Engineer: The target is a phage tail terminator protein: MEINNAIRKQVVADLKAGLVDETGESIIATFFNGNPRYIAVPEFEAEENDTDIPAISVSLSEGQCVEEDFEEITWRSDLTIRIYLVADNNTEQELDALGEEVRKIITKHYTANGLLGLCNRQSFGYGQDEEQPWGTLDLVFTIEYTEEV

The starting antibody Fv is: VH: DVQLQESGPSLVKPSQTLSLTCSVTGDSVTRDYWSWIRKFPGNRLEYMGYVSSKGKTLYNPSLKSRISITRDTSKNQYYLDLNSVTTEDTATYYCANLLRNYWGQGTLVTVSA VL: DIVLTQSPATLSVTPGNSVSLSCRASQSVKNQLHWYQQKSHESPRLLIKYGALLRSGIPSRFRGRGRGTRFRLSINSVETEDFGMYFCQQLKKRPYTFGGGTKLEIK

A model of the two together, with the target as the first chain:
Amino acid sequence: MEINNAIRKQVVADLKAGLVDETGESIIATFFNGNPRYIAVPEFEAEENDTDIPAISVSLSEGQCVEEDFEEITWRSDLTIRIYLVADNNTEQELDALGEEVRKIITKHYTANGLLGLCNRQSFGYGQDEEQPWGTLDLVFTIEYTEEV
Amino acid sequence: DVQLQESGPSLVKPSQTLSLTCSVTGDSVTRDYWSWIRKFPGNRLEYMGYVSSKGKTLYNPSLKSRISITRDTSKNQYYLDLNSVTTEDTATYYCANLLRNYWGQGTLVTVSA
Amino acid sequence: DIVLTQSPATLSVTPGNSVSLSCRASQSVKNQLHWYQQKSHESPRLLIKYGALLRSGIPSRFRGRGRGTRFRLSINSVETEDFGMYFCQQLKKRPYTFGGGTKLEIK
Repeated sequence: MEINNAIRKQVVADLKAGLVDETGESIIATFFNGNPRYIAVPEFEAEENDTDIPAISVSLSEGQCVEEDFEEITWRSDLTIRIYLVADNNTEQELDALGEEVRKIITKHYTANGLLGLCNRQSFGYGQDEEQPWGTLDLVFTIEYTEEV
Repeated sequence: DVQLQESGPSLVKPSQTLSLTCSVTGDSVTRDYWSWIRKFPGNRLEYMGYVSSKGKTLYNPSLKSRISITRDTSKNQYYLDLNSVTTEDTATYYCANLLRNYWGQGTLVTVSA
Repeated sequence: DIVLTQSPATLSVTPGNSVSLSCRASQSVKNQLHWYQQKSHESPRLLIKYGALLRSGIPSRFRGRGRGTRFRLSINSVETEDFGMYFCQQLKKRPYTFGGGTKLEIK
């Protein structure tokens, strides 16, 4: 759906612009539009390392039509912003610090450049896969948006 | 919490082998990469090498003929052996897991006749 | 080997003033550059990961920036507890080299 892709793109752009150092460069190495199948992490057995970490993915799910007429349809969906860090003895605290910076960008007034009519905080969740070397924090928002039929 | 603690002699004579132990508590040496790092007088740090979860090693090429890093999974320890030391090997030696940011307290080893 | 060149070698500062420390890599390390503080008789203390991520528990007066070959560590309003050695380390390519360090001392 073109509208969903437009929303994910705008959220990525806004996060990239807001999660920056003093020079305006992003502190996040990789942004994913949608859920990634694979995330590169540091691997010392290789001659050189590449890593996606720190990473953020932006995804939409659970879309429901909440209103429709002959001209427009209004969707309600879950916007998930997932933060990925390499797991260590401070992972949750560092995820919390990045999560707080994301929440300063994605506020109750956030519109994704006019694409959203609603953006409310819904839930959060931490994840740690036993086989993967990263920890995650999901920030989930209920969003509403309208497109022309 | 994870703790790393270096132990071994504080004085070694030239031409001998410097042998150190890192004792790990709170995590297992069967996981990740377990490194040795040293700091010379004058505050220069040198990465020496690691032993991996599979028992594989990687050594700094400058030390490759003299260094051995091994582990004992039953004691949850890993070891540094540095052969044929000279006074230039005088340094504070640290064990570390750089992926997880675990560092030992460091142990000063002086190489002197 | 990737050479990390830190400058200046020594930086004298009056507490309350701000400073910026440089680390330059001989080839790109992308974001795989980390900053440590080391005080006398202590192990290195990680300050900043991946060029810019402030480690939990480190005061917000510390900031990192840069990518590729040029990195900086800034300390706003230096406090007396900040004096000591500062090192950068790269984890991009083995061996995982350190910079020569910057000594931050009281003016």

How does it sit?

Analyst: All structures and binding effects here are computed estimates, with no experiment behind them. Numbering is sequential along each chain; HC and LC mark heavy- and light-chain residues, and unprefixed residues are the target's.

The antibody wraps an acidic target loop, surrounding F44 with HC Y33, HC Y50, LC L91 and LC Y96. Light-chain lysines and arginines pair with E47, E48 and D50 on that loop, and with E22, D88 and E94 elsewhere.

Engineer: What does HC Y50→F/HC Y102→F do, in CDR-H2 and CDR-H3?

Analyst: Predicted binding is about the same, so the starting design stays. Without its hydroxyl, HC F50 loses a hydrogen bond to the F44 backbone but touches F44 and E45. HC F102 still rests against N89.

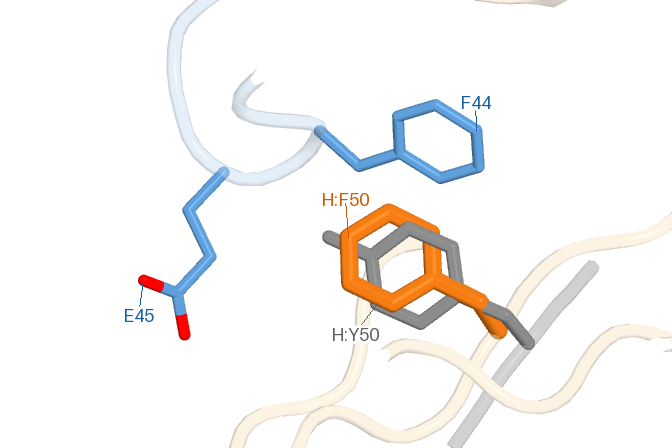
HC Y50→F beside F44 and E45, with the old side chain gray, the new one orange and target residues blue. Dashes in these pictures mark polar contacts in a single prediction; some don't hold up in repeat predictions, and the text doesn't count them.

Engineer: And LC N31→Q, in CDR-L1?

Analyst: It leaves predicted binding essentially unchanged and is not kept. The longer amide retains the hydrogen bond to the I53 backbone and reaches A29 and the T51 backbone, while heavy-chain contacts with D88 and N89 drop away.

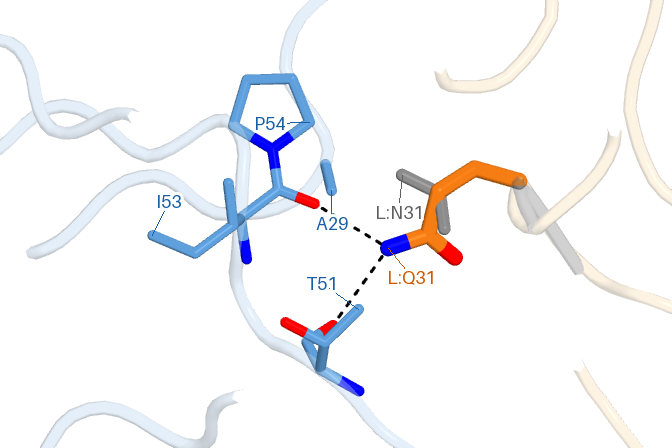
LC N31→Q with A29, T51, I53 and P54.

Engineer: What about HC Y50→I?

Analyst: This is predicted to improve binding and becomes the best design so far. Isoleucine gives up the backbone hydrogen bond but still lies against F44, and its neighbours gain contacts with E43 and E45. A smaller hydrophobic side chain may let the loop settle closer.

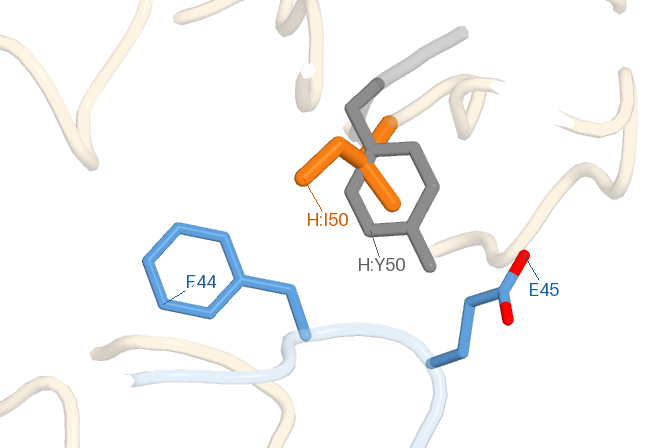
HC Y50→I with F44 and E45.

Engineer: On that background, LC N31→Q/LC Y96→F?

Analyst: The pair is predicted to improve binding, and both carry forward. LC Q31 again adds A29 and T51 contacts. In CDR-L3, LC F96 stays against F44 but no longer bonds to its backbone. The glutamine was neutral earlier, which suggests the phenylalanine or the combination matters.

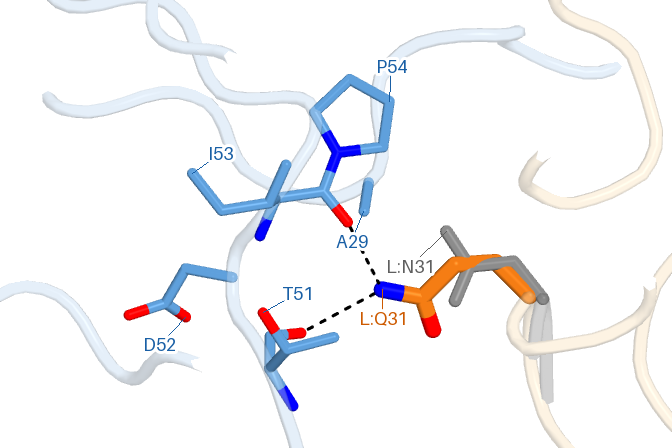
LC N31→Q with A29, T51, D52, I53 and P54.

Engineer: How about LC K49→S/LC S56→A, in the framework and CDR-L2?

Analyst: Together they are predicted to improve binding, and both join the best design so far. LC S49 abandons salt bridges to D88 and E94, though LC R55 still pairs with both. LC A56 keeps Q93 and E94 but loses N90, while HC D1 and HC V2 reach N89. The lysine may be redundant, but neither substitution is isolated.

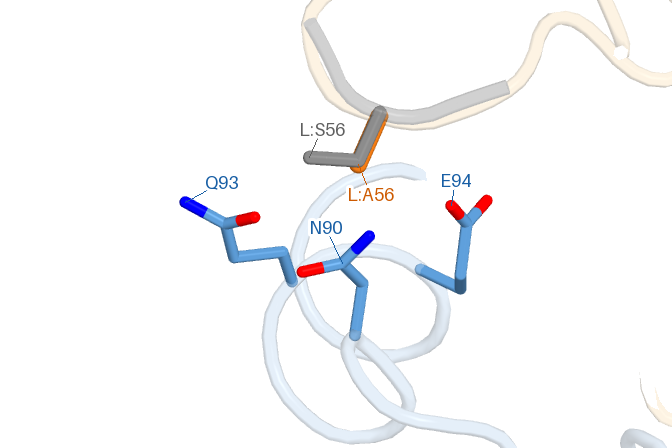
LC S56→A with N90, Q93 and E94.

Engineer: What happens with HC I50→Y/LC A56→S?

Analyst: These reversions are predicted to impair binding severely. The tyrosine regains its bond to the F44 backbone, but HC L99 loses F44 and HC L58 loses E45. LC S56 makes the same contacts as alanine. Given the earlier gain from isoleucine alone, the tyrosine is the likelier cause.

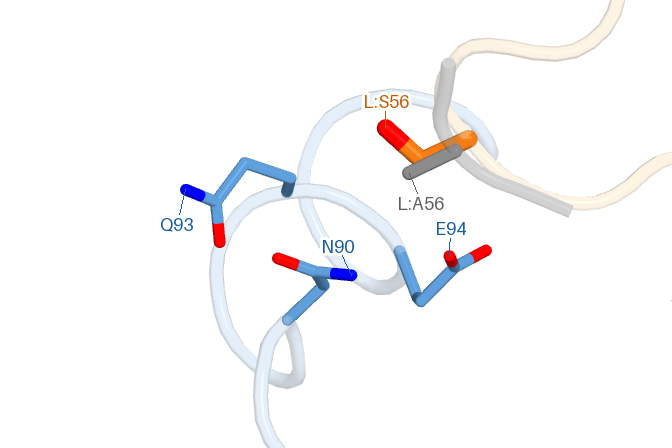
LC A56→S with N90, Q93 and E94.

Engineer: And HC Y33→F/LC A56→S?

Analyst: Predicted binding hardly moves, so neither is adopted. In CDR-H1, HC F33 loses a hydrogen bond to the F44 backbone, keeps its packing against E43 and F44, and adds E45. The serine again preserves alanine's contacts, further implicating HC Y50 in the previous design.

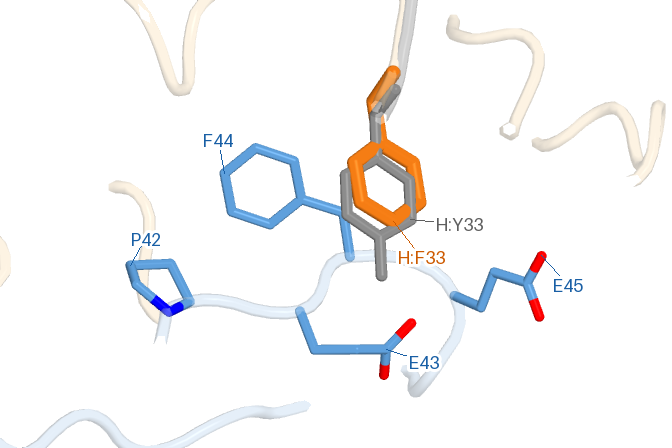
HC Y33→F with P42, E43, F44 and E45.

Engineer: What does LC F96→M do?

Analyst: It is predicted to impair binding. Methionine still touches F44, but LC R94 loses hydrogen bonds to the F44 and E45 backbone. A rigid, nonpolar ring may support this loop better than a flexible chain.

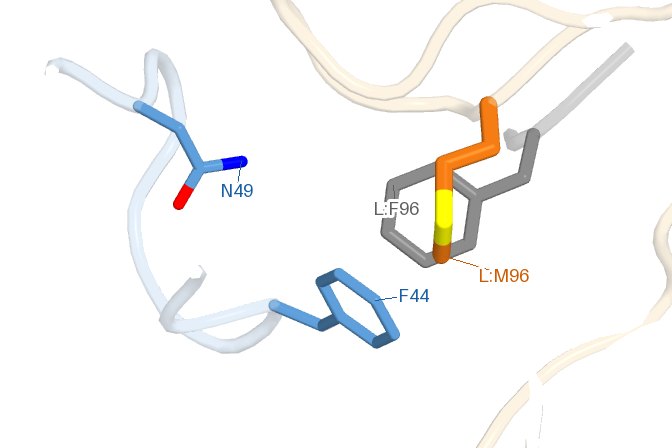
LC F96→M with F44 and N49.

Engineer: How does HC Y33→L/LC L91→S fare?

Analyst: The design is predicted to impair binding greatly. HC L33 only grazes F44, without tyrosine's hydrogen bond. In CDR-L3, LC S91 loses F44 and scarcely reaches N49, and HC I50 loses F44 too. The hydrophobic enclosure appears to open, though each substitution's share is unclear.

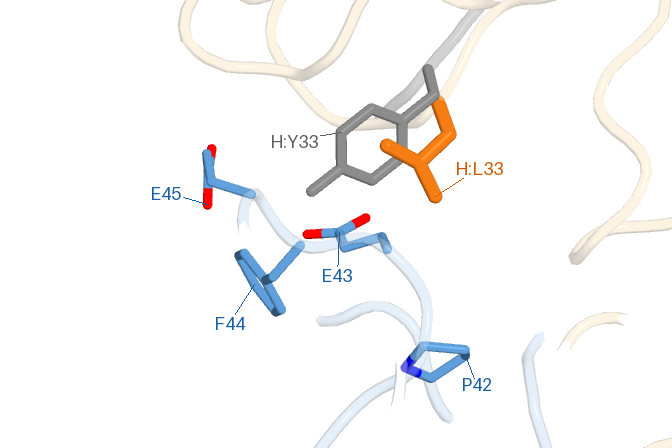
HC Y33→L with P42, E43, F44 and E45.

Engineer: And LC R55→Y/LC L91→I?

Analyst: That combination is predicted to impair binding. In CDR-L2, tyrosine replaces the salt bridges to D88 and E94 with packing and hydrogen bonds to D88 and N90. LC I91 keeps leucine's contacts, so the lost charge is the likelier explanation.

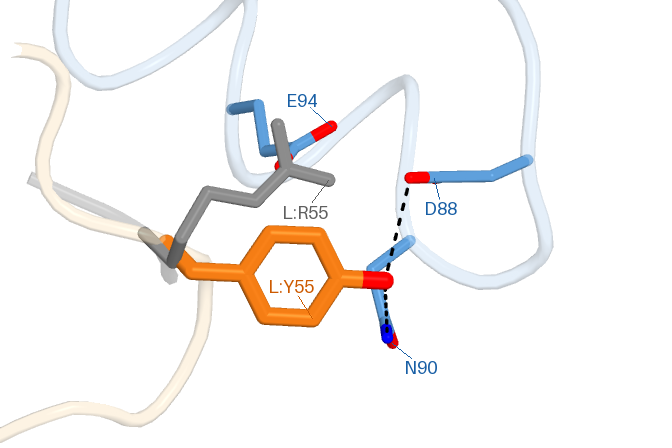
LC R55→Y with D88, N90 and E94.

Engineer: What about LC L91→I alone?

Analyst: It is predicted to leave binding much as it is, and leucine stays. Isoleucine likewise touches F44 and bonds to N49 through its backbone. That points to LC R55→Y as the preceding design's liability.

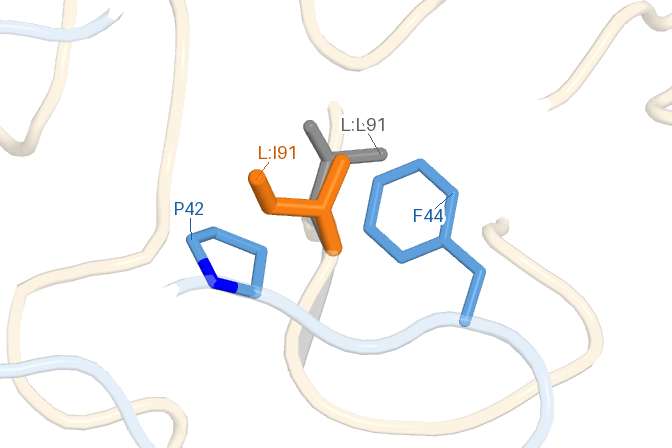
LC L91→I with P42 and F44.

Engineer: What comes of LC L53→Y/LC K93→R, in CDR-L2 and CDR-L3?

Analyst: They are predicted to impair binding. The tyrosine keeps L98 and adds L85 packing and hydrogen bonds to E94. The arginine forms salt bridges with E47 and E48, which lysine merely touches. These added contacts do not explain the decline.

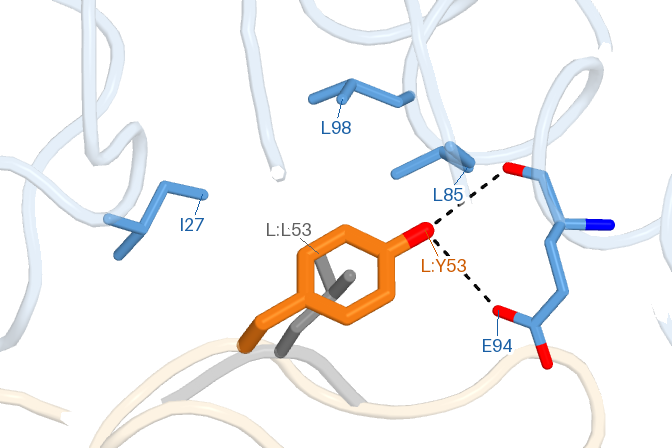
LC L53→Y with I27, L85, E94 and L98.

Engineer: And LC Q31→D/LC F96→M?

Analyst: This design is predicted to impair binding sharply, and its placement is too uncertain to assign contacts. Methionine is already unfavorable alone. Aspartate cannot donate glutamine's hydrogen bonds and may also be repelled by the acidic loop.

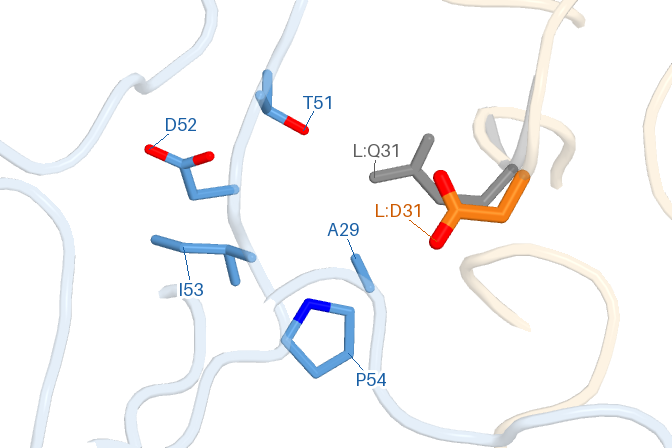
LC Q31→D with A29, T51, D52, I53 and P54.

Engineer: How about HC L99→I/LC R94→W, in the two CDR3 loops?

Analyst: The substitutions are predicted to impair binding by a wide margin. HC I99 keeps F44 and V86 but loses P42. LC W94 retains the main-chain bond with E47 but loses arginine's bonds to the backbone of F44, E45 and A46. Either loss could contribute.

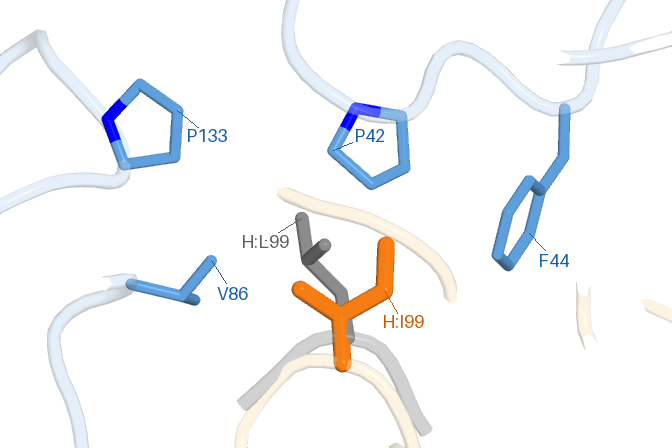
HC L99→I with P42, F44, V86 and P133.

Engineer: What does HC Y33→K/LC F96→Y give?

Analyst: It is predicted to impair binding heavily. Lysine touches F44 but loses E43 and the hydrogen bond to the F44 backbone. LC Y96 bonds to that backbone and N49, while LC R94 loses its bonds to F44 and E45. The hydroxyl may compete with the arginine, though the lysine's effect cannot be separated.

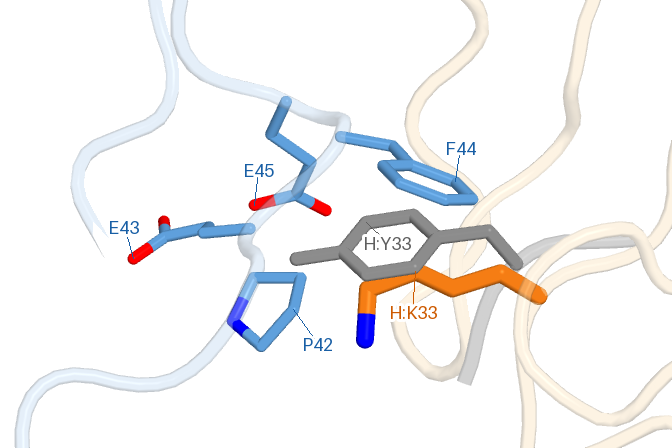
HC Y33→K with P42, E43, F44 and E45.

Engineer: And HC R31→L/HC I50→H?

Analyst: This pair is predicted to impair binding. In CDR-H1, leucine forfeits arginine's hydrogen bond to the E130 backbone. Histidine still meets F44, but LC R94 loses bonds to F44 and A46. A polar ring may fit less well than isoleucine, although both substitutions could matter.

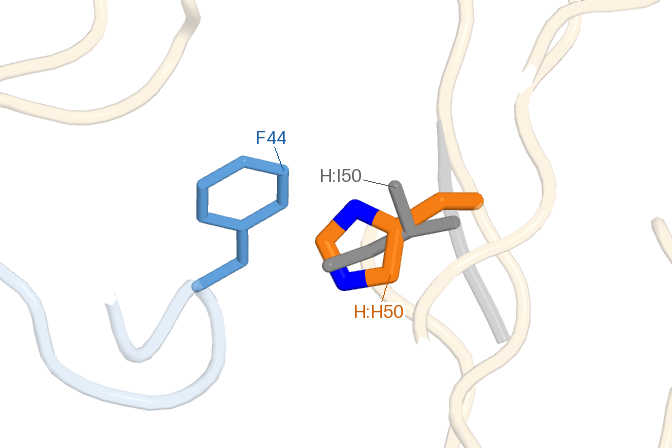
HC I50→H with F44.

Engineer: What about HC Y33→A/LC R55→K?

Analyst: Predicted binding holds about level, and the best design so far stands. Lysine preserves both salt bridges to D88 and E94. Alanine loses E43 and the backbone hydrogen bond yet still touches F44, so a ring appears dispensable there.

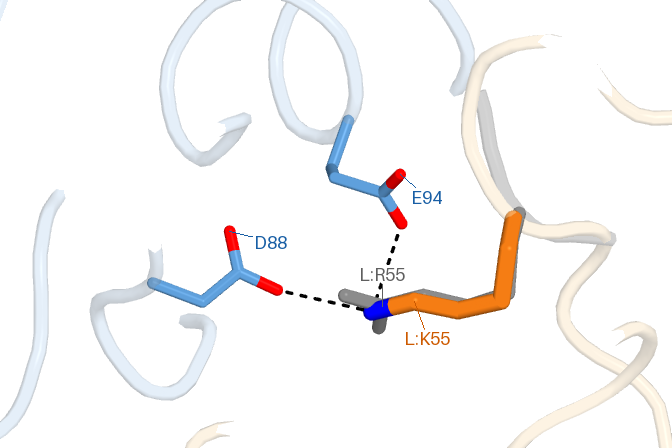
LC R55→K with D88 and E94.

Engineer: Which design is best overall?

Analyst: HC Y50→I/LC N31→Q/LC K49→S/LC S56→A/LC Y96→F, which is predicted to improve binding greatly over the start: VH: DVQLQESGPSLVKPSQTLSLTCSVTGDSVTRDYWSWIRKFPGNRLEYMGIVSSKGKTLYNPSLKSRISITRDTSKNQYYLDLNSVTTEDTATYYCANLLRNYWGQGTLVTVSA VL: DIVLTQSPATLSVTPGNSVSLSCRASQSVKQQLHWYQQKSHESPRLLISYGALLRAGIPSRFRGRGRGTRFRLSINSVETEDFGMYFCQQLKKRPFTFGGGTKLEIK

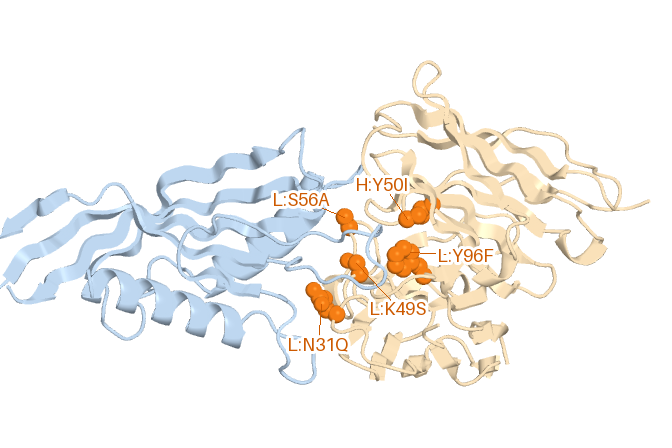
The final complex, with the target pale blue, the binder pale orange and side chains that differ from the start as orange spheres.

Engineer: So what does this target want from a binder?

Analyst: The predictions favor a nonpolar enclosure for F44: isoleucine at HC 50, phenylalanine at LC 96, leucine at HC 99, and leucine or isoleucine at LC 91. HC 33 accommodates tyrosine, phenylalanine or alanine; leucine and lysine appear only in strongly unfavorable pairs.

Around that core, they favor LC R94 and LC Q31 bonding to the target's backbone, and arginine or lysine at LC 55 facing D88 and E94. The salt bridges to E22 and D50 persist but are never probed directly.

They argue against tyrosine at HC 50 or LC 55 and methionine at LC 96. Paired substitutions also caution against serine at LC 91, aspartate at LC 31, tryptophan at LC 94 and tyrosine at LC 96. Extra hydrogen bonds or salt bridges do not by themselves ensure better predicted binding.